A binder for this site on the DUF1801 domain-containing protein from Actinomyces faced a mixed chemical problem. The target's strands presented tyrosines and aliphatic side chains to be covered, while its loops carried basic residues and backbone groups that would need polar partners if shielded from water. The starting design, a 63-residue minibinder, met this surface with strands, loops and a helix. All structures and binding effects were computed rather than measured.

Target sequence: MAQNKTRPTDVPVEDFLATATPRRREESRVLIDLMQGITGEPPVMWGPSIIGFGSYHYRYSSGRQGDAALAAFSPRKARMTIYLPDGCARHADALASLGPDSSTVSCVYVSRLSDIDLDVLNGIVTESVAHMRALPDQSQPAEES

Starting binder sequence: EDEDSIGEPITFEIKTKEGEIFTFVVFLDGDEIVVNNKTRGMMEIYYKEDIEAVVEFLESLKQ

Folding the sequences together gives this model.
């Protein structure tokens, strides 16, 4: 029973967005355009509430491996959650310029997208995706044997 | 205990059989378990109903 974390699903993103408030739906389309533009990947539901774009592959010396989204967000009632897989600390200066937000180790929380600078957000996500794509365990060649 | 609640993070280290040391930070965000490997700069997200999978993941690294 190998992987029990969030994984891509067959649920259409539009079906999920239809259950959101009009504001969260509109905000989600803004983030979809942003993250799809940065990653070049289509939006996919990762579990019941996370909209993810692309994937990175990880592998540990124990043989444990799996995939996670390169960029992702989740529209919630109180906050739009934006996931930064490389952690918020690398983006501290840019986050200080973003606008009204709060953050944890790896999540940025925004009450209203209209209150933040989307160009700053674009830069943060662009840098995060580039960092994740540069990690040494990405894109294993099929021809290593 | 709602989708907007954020739990207190827990920080710990795991040492692999090969001697590699990972610092993890784990916290709850609503129904999600956010697992951060600070050493490699990576994040994995699980749902609370999958807490066994998180334990299995962390234990697998010790082998």
């Amino acid at each position: 029973m190998a992987q029990n974390k969030t994984r891509p699903t067959d649920v259409p993103v539009e079906d999920f967005l239809a259950t959101a408030t009009p504001r969260r739906r509109e905000e989600s389309r803004v983030l979809i355009d942003l993250m799809q533009g940065i990653t070049g990947e289509p939006p996919v539901m990762w579990g019941p509430s996370i909209i993810g774009f692309g994937s990175y592959h990880y592998r540990y010396s124990s043989g444990r491996q799996g995939d996670a989204a390169l960029a992702a967000f989740s529209p919630r009632k109180a906050r739009m959650t934006i996931y930064l897989p490389d952690g918020c600390a690398r983006h501290a200066d840019a986050l200080a310029s973003l606008g009204p937000d709060s953050s944890t180790v790896s999540c940025v929380y925004v009450s209203r997208l209209s209150d933040i600078d989307l160009d700053v957000l674009n830069g943060i996500v662009t840098e995060s995706v580039a960092h994740m794509r540069a990690l040494p365990d990405q894109s294993q060649p099929a021809e290593e044997s | 205990e709602d989708e907007d609640s954020i739990g207190e993070p827990i920080t710990f280290e795991i040492k692999t059989k090969e001697g590699e040391i990972f610092t993890f930070v784990v916290f709850l965000d609503g129904d999600e378990i956010v697992v951060n490997n600070k050493t490699r700069g990576m994040m994995e997200i699980y749902y609370k109903e999958d807490i066994e999978a998180v334990v299995e993941f962390l234990e697998s690294l010790k082998q």

Each mutant was made from the best design up to that point, the incumbent. The Glu44 to Ile change, in the binder's fourth strand, was predicted to help binding. Glutamate had rested against target Lys5 and Tyr58 and hydrogen-bonded to the latter. Isoleucine kept only the packing against Tyr58, which binder Met42 no longer touched. A nonpolar neighbour may have suited this ring better than a carboxylate, which is costly to desolvate. Ile44 was carried forward.

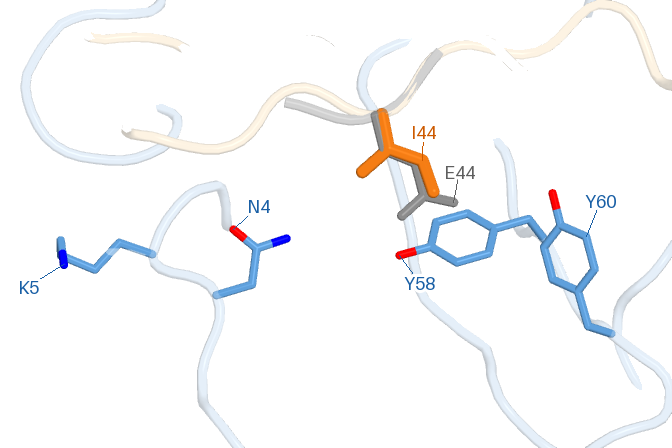
Binder Glu44 (gray) to Ile (orange), with target Asn4, Lys5, Tyr58 and Tyr60 in blue. Only one of the repeated predictions is pictured each time, with dashes for its possible hydrogen bonds; the description keeps to bonds found in a majority of the models.

Ile6 to Pro in a loop, together with Phe27 to Ile in the second strand, gave what was probably a worse binder, according to the prediction. Position 6 lost target Arg79 but kept Thr104 and Tyr109, while position 27 lost target Cys107 but kept Thr104 and Val105. Reduced coverage or proline's backbone constraint could have been responsible, and both changes were discarded.

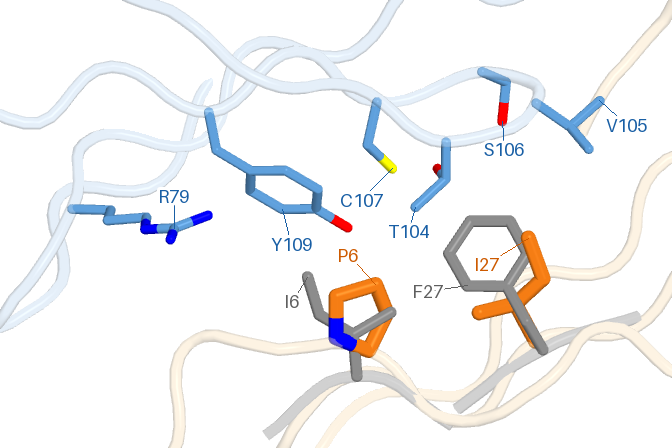
Phe27 to Ile and Ile6 to Pro, with target Arg79, Thr104, Val105, Cys107 and Tyr109.

As a result of Val34 to Ile, in the third strand, predicted affinity was neither gained nor lost. Both side chains lay against target Cys107, and the extra carbon found no new partner. Valine stayed.

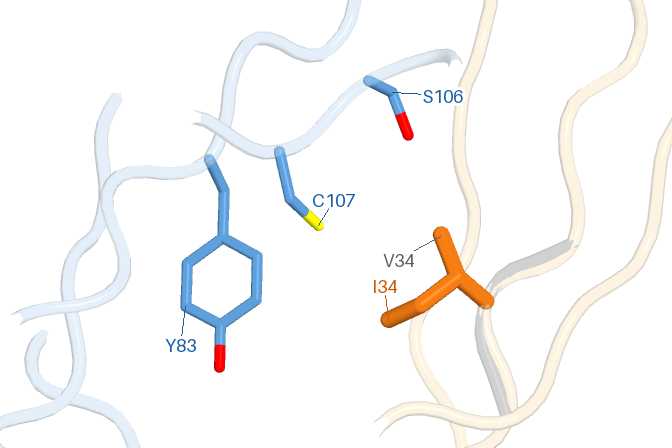
Val34 to Ile, with target Tyr83, Ser106 and Cys107.

In the Ile6 to Val mutant, the binder's modelled hold on the target was essentially unchanged. The shorter loop residue gave up target Arg79 but still covered Thr104 and Tyr109, while binder Pro9 and Met43 picked up target Val105 and Leu84, respectively. The contact with Arg79 appeared dispensable or readily offset. The incumbent was retained.

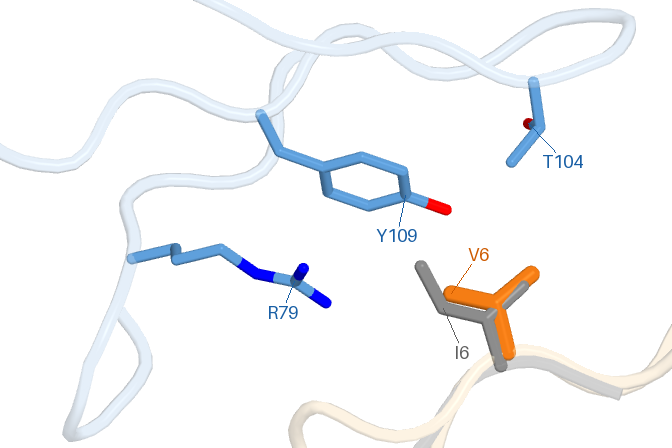
Ile6 to Val, with target Arg79, Thr104 and Tyr109.

Relative to the incumbent, Ile6 to Val combined with Asn36 to Tyr strengthened the predicted association. Asn36, in the third strand, had touched target Val105 and hydrogen-bonded to Ser106. Tyrosine spread across target Asp86, Gly87, Val105 and Ser106 and hydrogen-bonded to the Asp86 backbone. Binder Met43 also gained a main-chain hydrogen bond with target Pro85. Because Val6 alone had been neutral, the gain probably came from tyrosine, whose ring can cover loop surface while presenting a hydroxyl farther out. Both changes were carried forward.

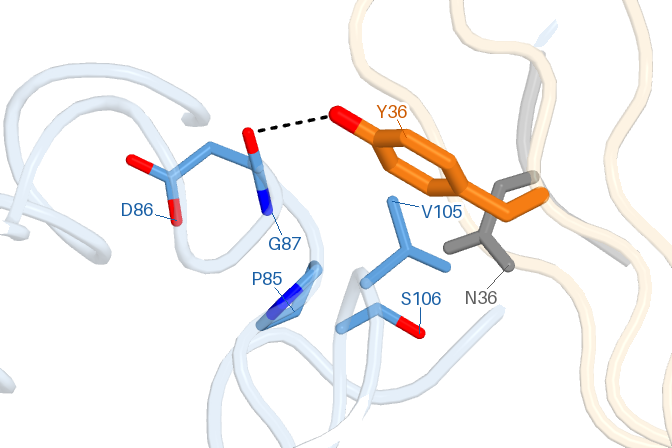
Asn36 to Tyr, with target Pro85, Asp86, Gly87, Val105 and Ser106.

The Asp29 to Ser change, in the second strand, was computed to help binding. Aspartate had formed a salt bridge with target Arg76 and had both packed against and hydrogen-bonded to Tyr109. Serine preserved just the hydrogen bond, and binder Val6 and Pro9 settled onto target Thr104 and Val105, respectively. Binder Asp31 and Glu32 paired with Arg76 in this mutant, so a further carboxylate may have cost more in repulsion and desolvation than it returned. Ser29 joined the incumbent.

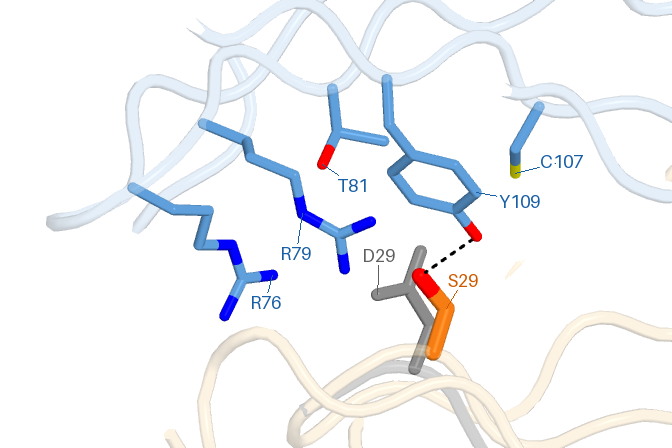
Asp29 to Ser, with target Arg76, Arg79 and Tyr109.

Tyr46 to Phe in the fourth strand, with Ala53 to Lys in the helix, was modelled as a probably neutral pair. Either ring lay against target Asn4, and lysine extended alanine's contact with target Ala2 to Gln3 and Asn4. However, binder Asp50 lost its salt bridge to target Lys5, and binder Glu56 lost its contact with target Met1 and its hydrogen bond to Ala2. Gains and losses may have cancelled, and neither change was kept.

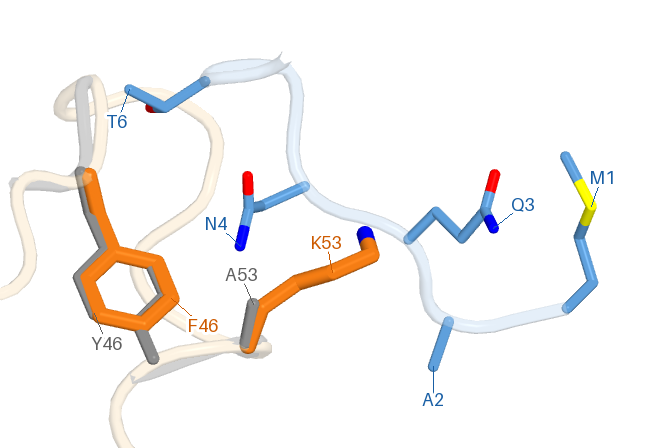
Ala53 to Lys and Tyr46 to Phe, with target Met1, Ala2, Gln3, Asn4 and Thr6.

With Ala53 to Lys alone, computed affinity neither rose nor fell appreciably. Lysine again reached target Ala2, Gln3 and Asn4, and binder Glu56 gave up the same interactions. The longer side chain seemed merely to redistribute contacts along the target's N-terminus, and alanine remained.

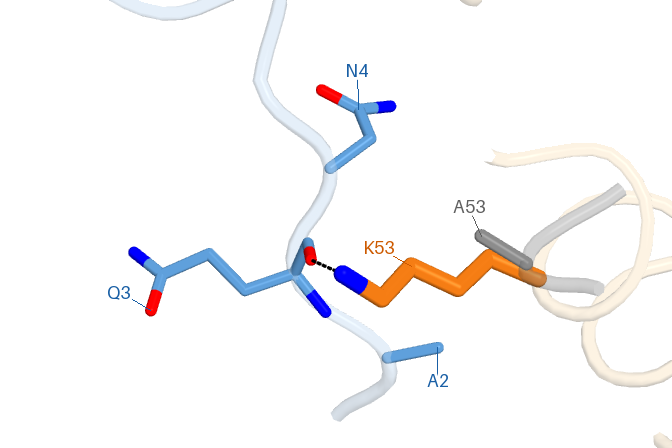
Ala53 to Lys, with target Ala2, Gln3 and Asn4.

In the single Tyr46 to Phe mutant, the predicted hold on the target was about the same. The ring still met target Asn4, suggesting that the hydroxyl contributed little. Tyrosine was retained.

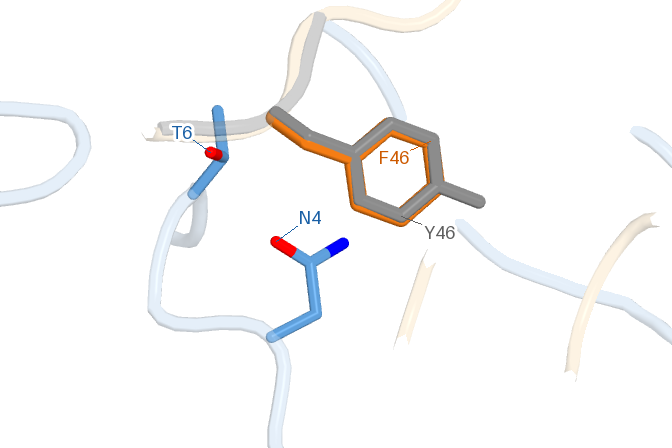
Tyr46 to Phe, with target Asn4 and Thr6.

Compared with the incumbent, Arg40 to Gln plus Phe57 to Leu weakened the modelled association. From its loop, Arg40 had hydrogen-bonded to the backbone of target Arg59 and lain against Tyr60, whereas glutamine only grazed that ring. In the helix, leucine kept phenylalanine's contacts with target Tyr60 and Arg64 but offered no aromatic face. Poorer enclosure of Tyr60 was a plausible cause, though neither change was isolated. Both were dropped.

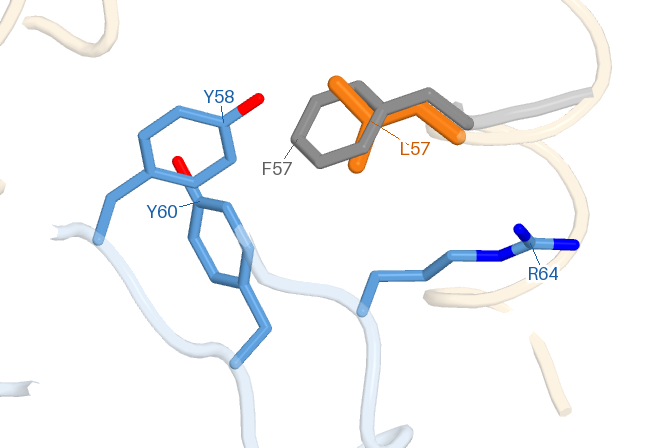
Phe57 to Leu, with target Tyr58, Tyr60 and Arg64.

The Met43 to Phe and Leu61 to Asp changes together were predicted to hurt binding severely. Met43, in the fourth strand, had fitted against target Tyr83 and Pro85 while its backbone bonded to Tyr56 and Pro85. Leu61, in the helix, had covered target Tyr60. The mutant could not be placed reliably on the target, so its contacts were unknown. A rigid ring may not have fitted where flexible methionine did, or a charge may have been unwelcome beside Tyr60. The incumbent stood.

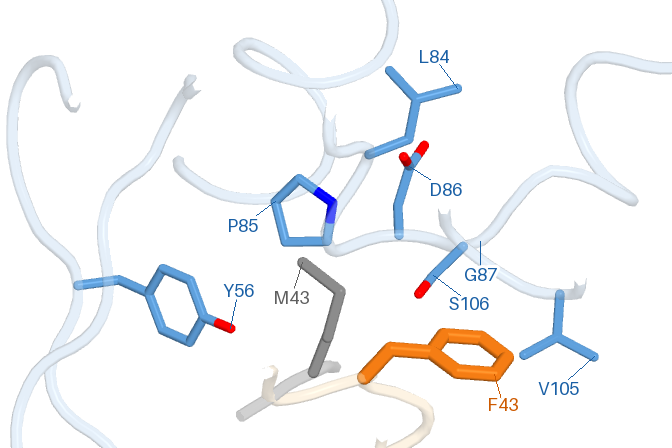
Met43 to Phe, with target Tyr56, Leu84, Pro85 and Ser106.

Glu56 to Trp, in the helix, was probably a neutral change by prediction. Glutamate had touched target Met1 and Ala2 and hydrogen-bonded to the Ala2 backbone. Tryptophan lay against target Ala2 and Arg64, apparently an even exchange of polar bonding for packing, and was not adopted.

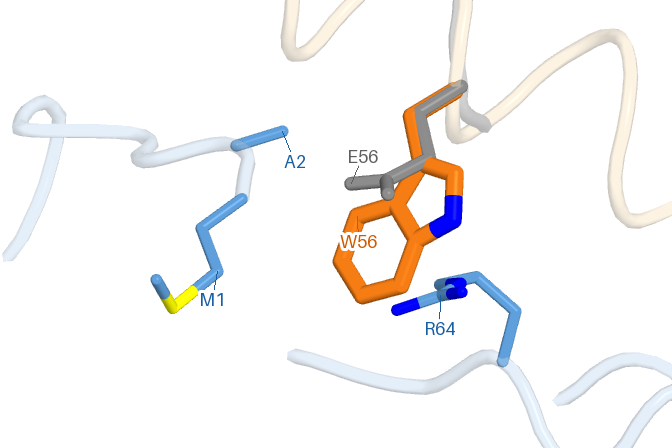
Glu56 to Trp, with target Met1, Ala2 and Arg64.

When Val34 to Ile was repeated, now with Tyr36 in the same strand, no clear gain or loss of affinity was predicted. Valine here only brushed target Ser106 and Cys107. Isoleucine restored packing against Cys107, but that contact seemed to matter little, and valine again stayed.

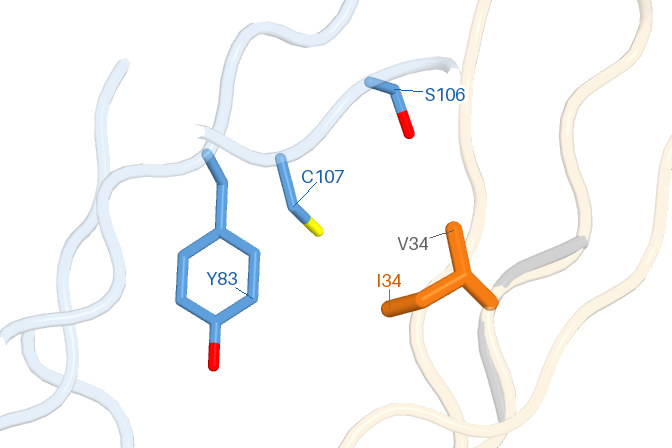
Val34 to Ile, with target Tyr83, Ser106 and Cys107.

In the Arg40 to Trp mutant, the binder's computed hold was much as before. This loop position lost its hydrogen bond to the target Arg59 backbone but still covered Tyr60, and binder Met42 gained target Tyr58, Tyr60 and Met132. Set beside the glutamine mutant, this hinted that packing on Tyr60 mattered more than charge, although Met42 may have compensated. Arginine was kept.

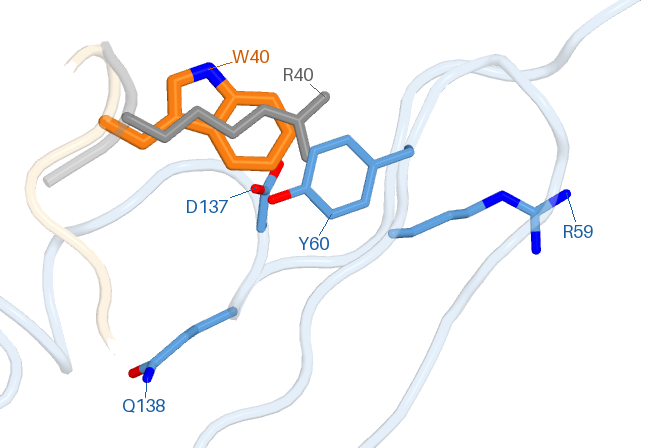
Arg40 to Trp, with target Arg59, Tyr60, Asp137 and Gln138.

Relative to the incumbent, Asp50 to Thr weakened the predicted association. This loop aspartate had held target Lys5 through both a salt bridge and a hydrogen bond to its backbone, whereas threonine simply leaned on Asn4. Binder Tyr47 also lost contact with target Lys5, Trp46 and Gly47. New contacts from binder Ile44 and Ile45 to target Lys5 and Thr6 apparently could not make up for losing the charged anchor. Aspartate remained.

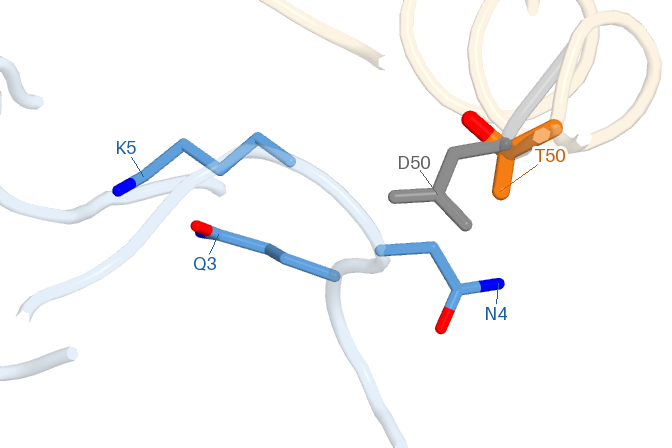
Asp50 to Thr, with target Gln3, Asn4 and Lys5.

Tyr46 to Trp with Glu49 to Asp gave a mutant expected to be a worse binder. Tryptophan preserved the strand's contact with target Asn4, but the shortened loop acid lost glutamate's packing and salt bridge with target Lys5 and found no stable partner. Binder Tyr47 also lost Lys5. Insufficient reach at position 49 was a reasonable explanation, although a cost from the bulkier ring could not be excluded. Neither change was kept.

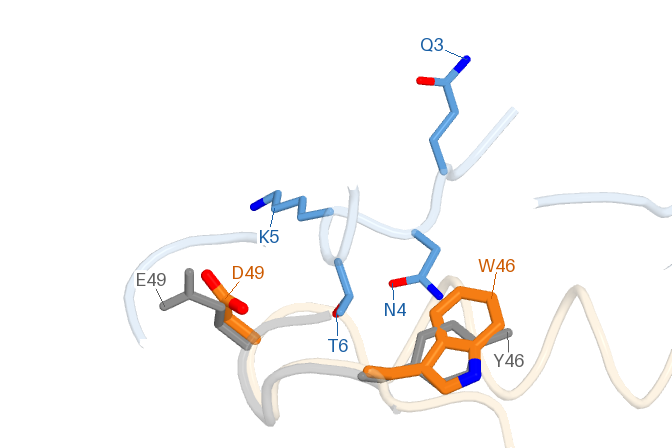
Tyr46 to Trp and Glu49 to Asp, with target Gln3, Asn4, Lys5 and Thr6.

The best design overall carried Ile6 to Val, Asp29 to Ser, Asn36 to Tyr and Glu44 to Ile, and was predicted to bind far better than the starting design, with a confidently modelled interface.

Final binder sequence: EDEDSVGEPITFEIKTKEGEIFTFVVFLSGDEIVVYNKTRGMMIIYYKEDIEAVVEFLESLKQ

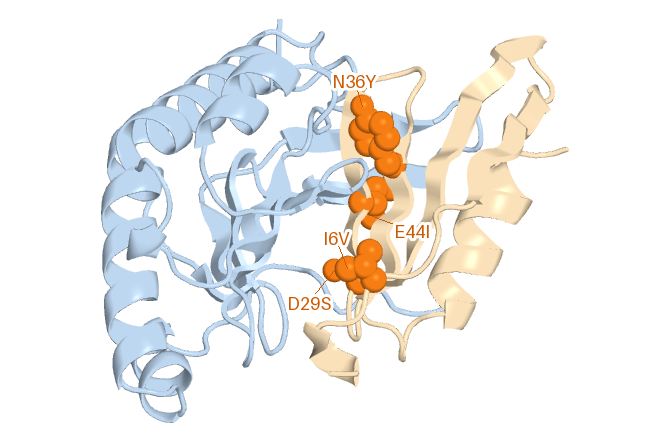
The final complex, with the target pale blue, the binder pale orange and side chains that differ from the start as orange spheres.

The predictions favored a nonpolar side chain at binder position 44 against target Tyr58, tyrosine at 36 across target Asp86, Gly87 and Val105, and a small, uncharged hydrogen-bonding residue at 29 beside target Tyr109. They also favored keeping Phe27 over target Thr104, Val105 and Cys107, Met43 against target Tyr83 and Pro85, and Phe57, Leu61 and a large residue at 40 around target Tyr60, although that evidence came mostly from paired changes. Acids appeared useful where binder Glu49 and Asp50 reached target Lys5. Extra bulk at 34, 53 or 56 brought no predicted benefit. The changes to avoid were removing the acid at 50 and, with less certain attribution, shortening the acid at 49, thinning the packing around target Tyr60 or placing an acid there, and introducing proline at 6 or phenylalanine at 43.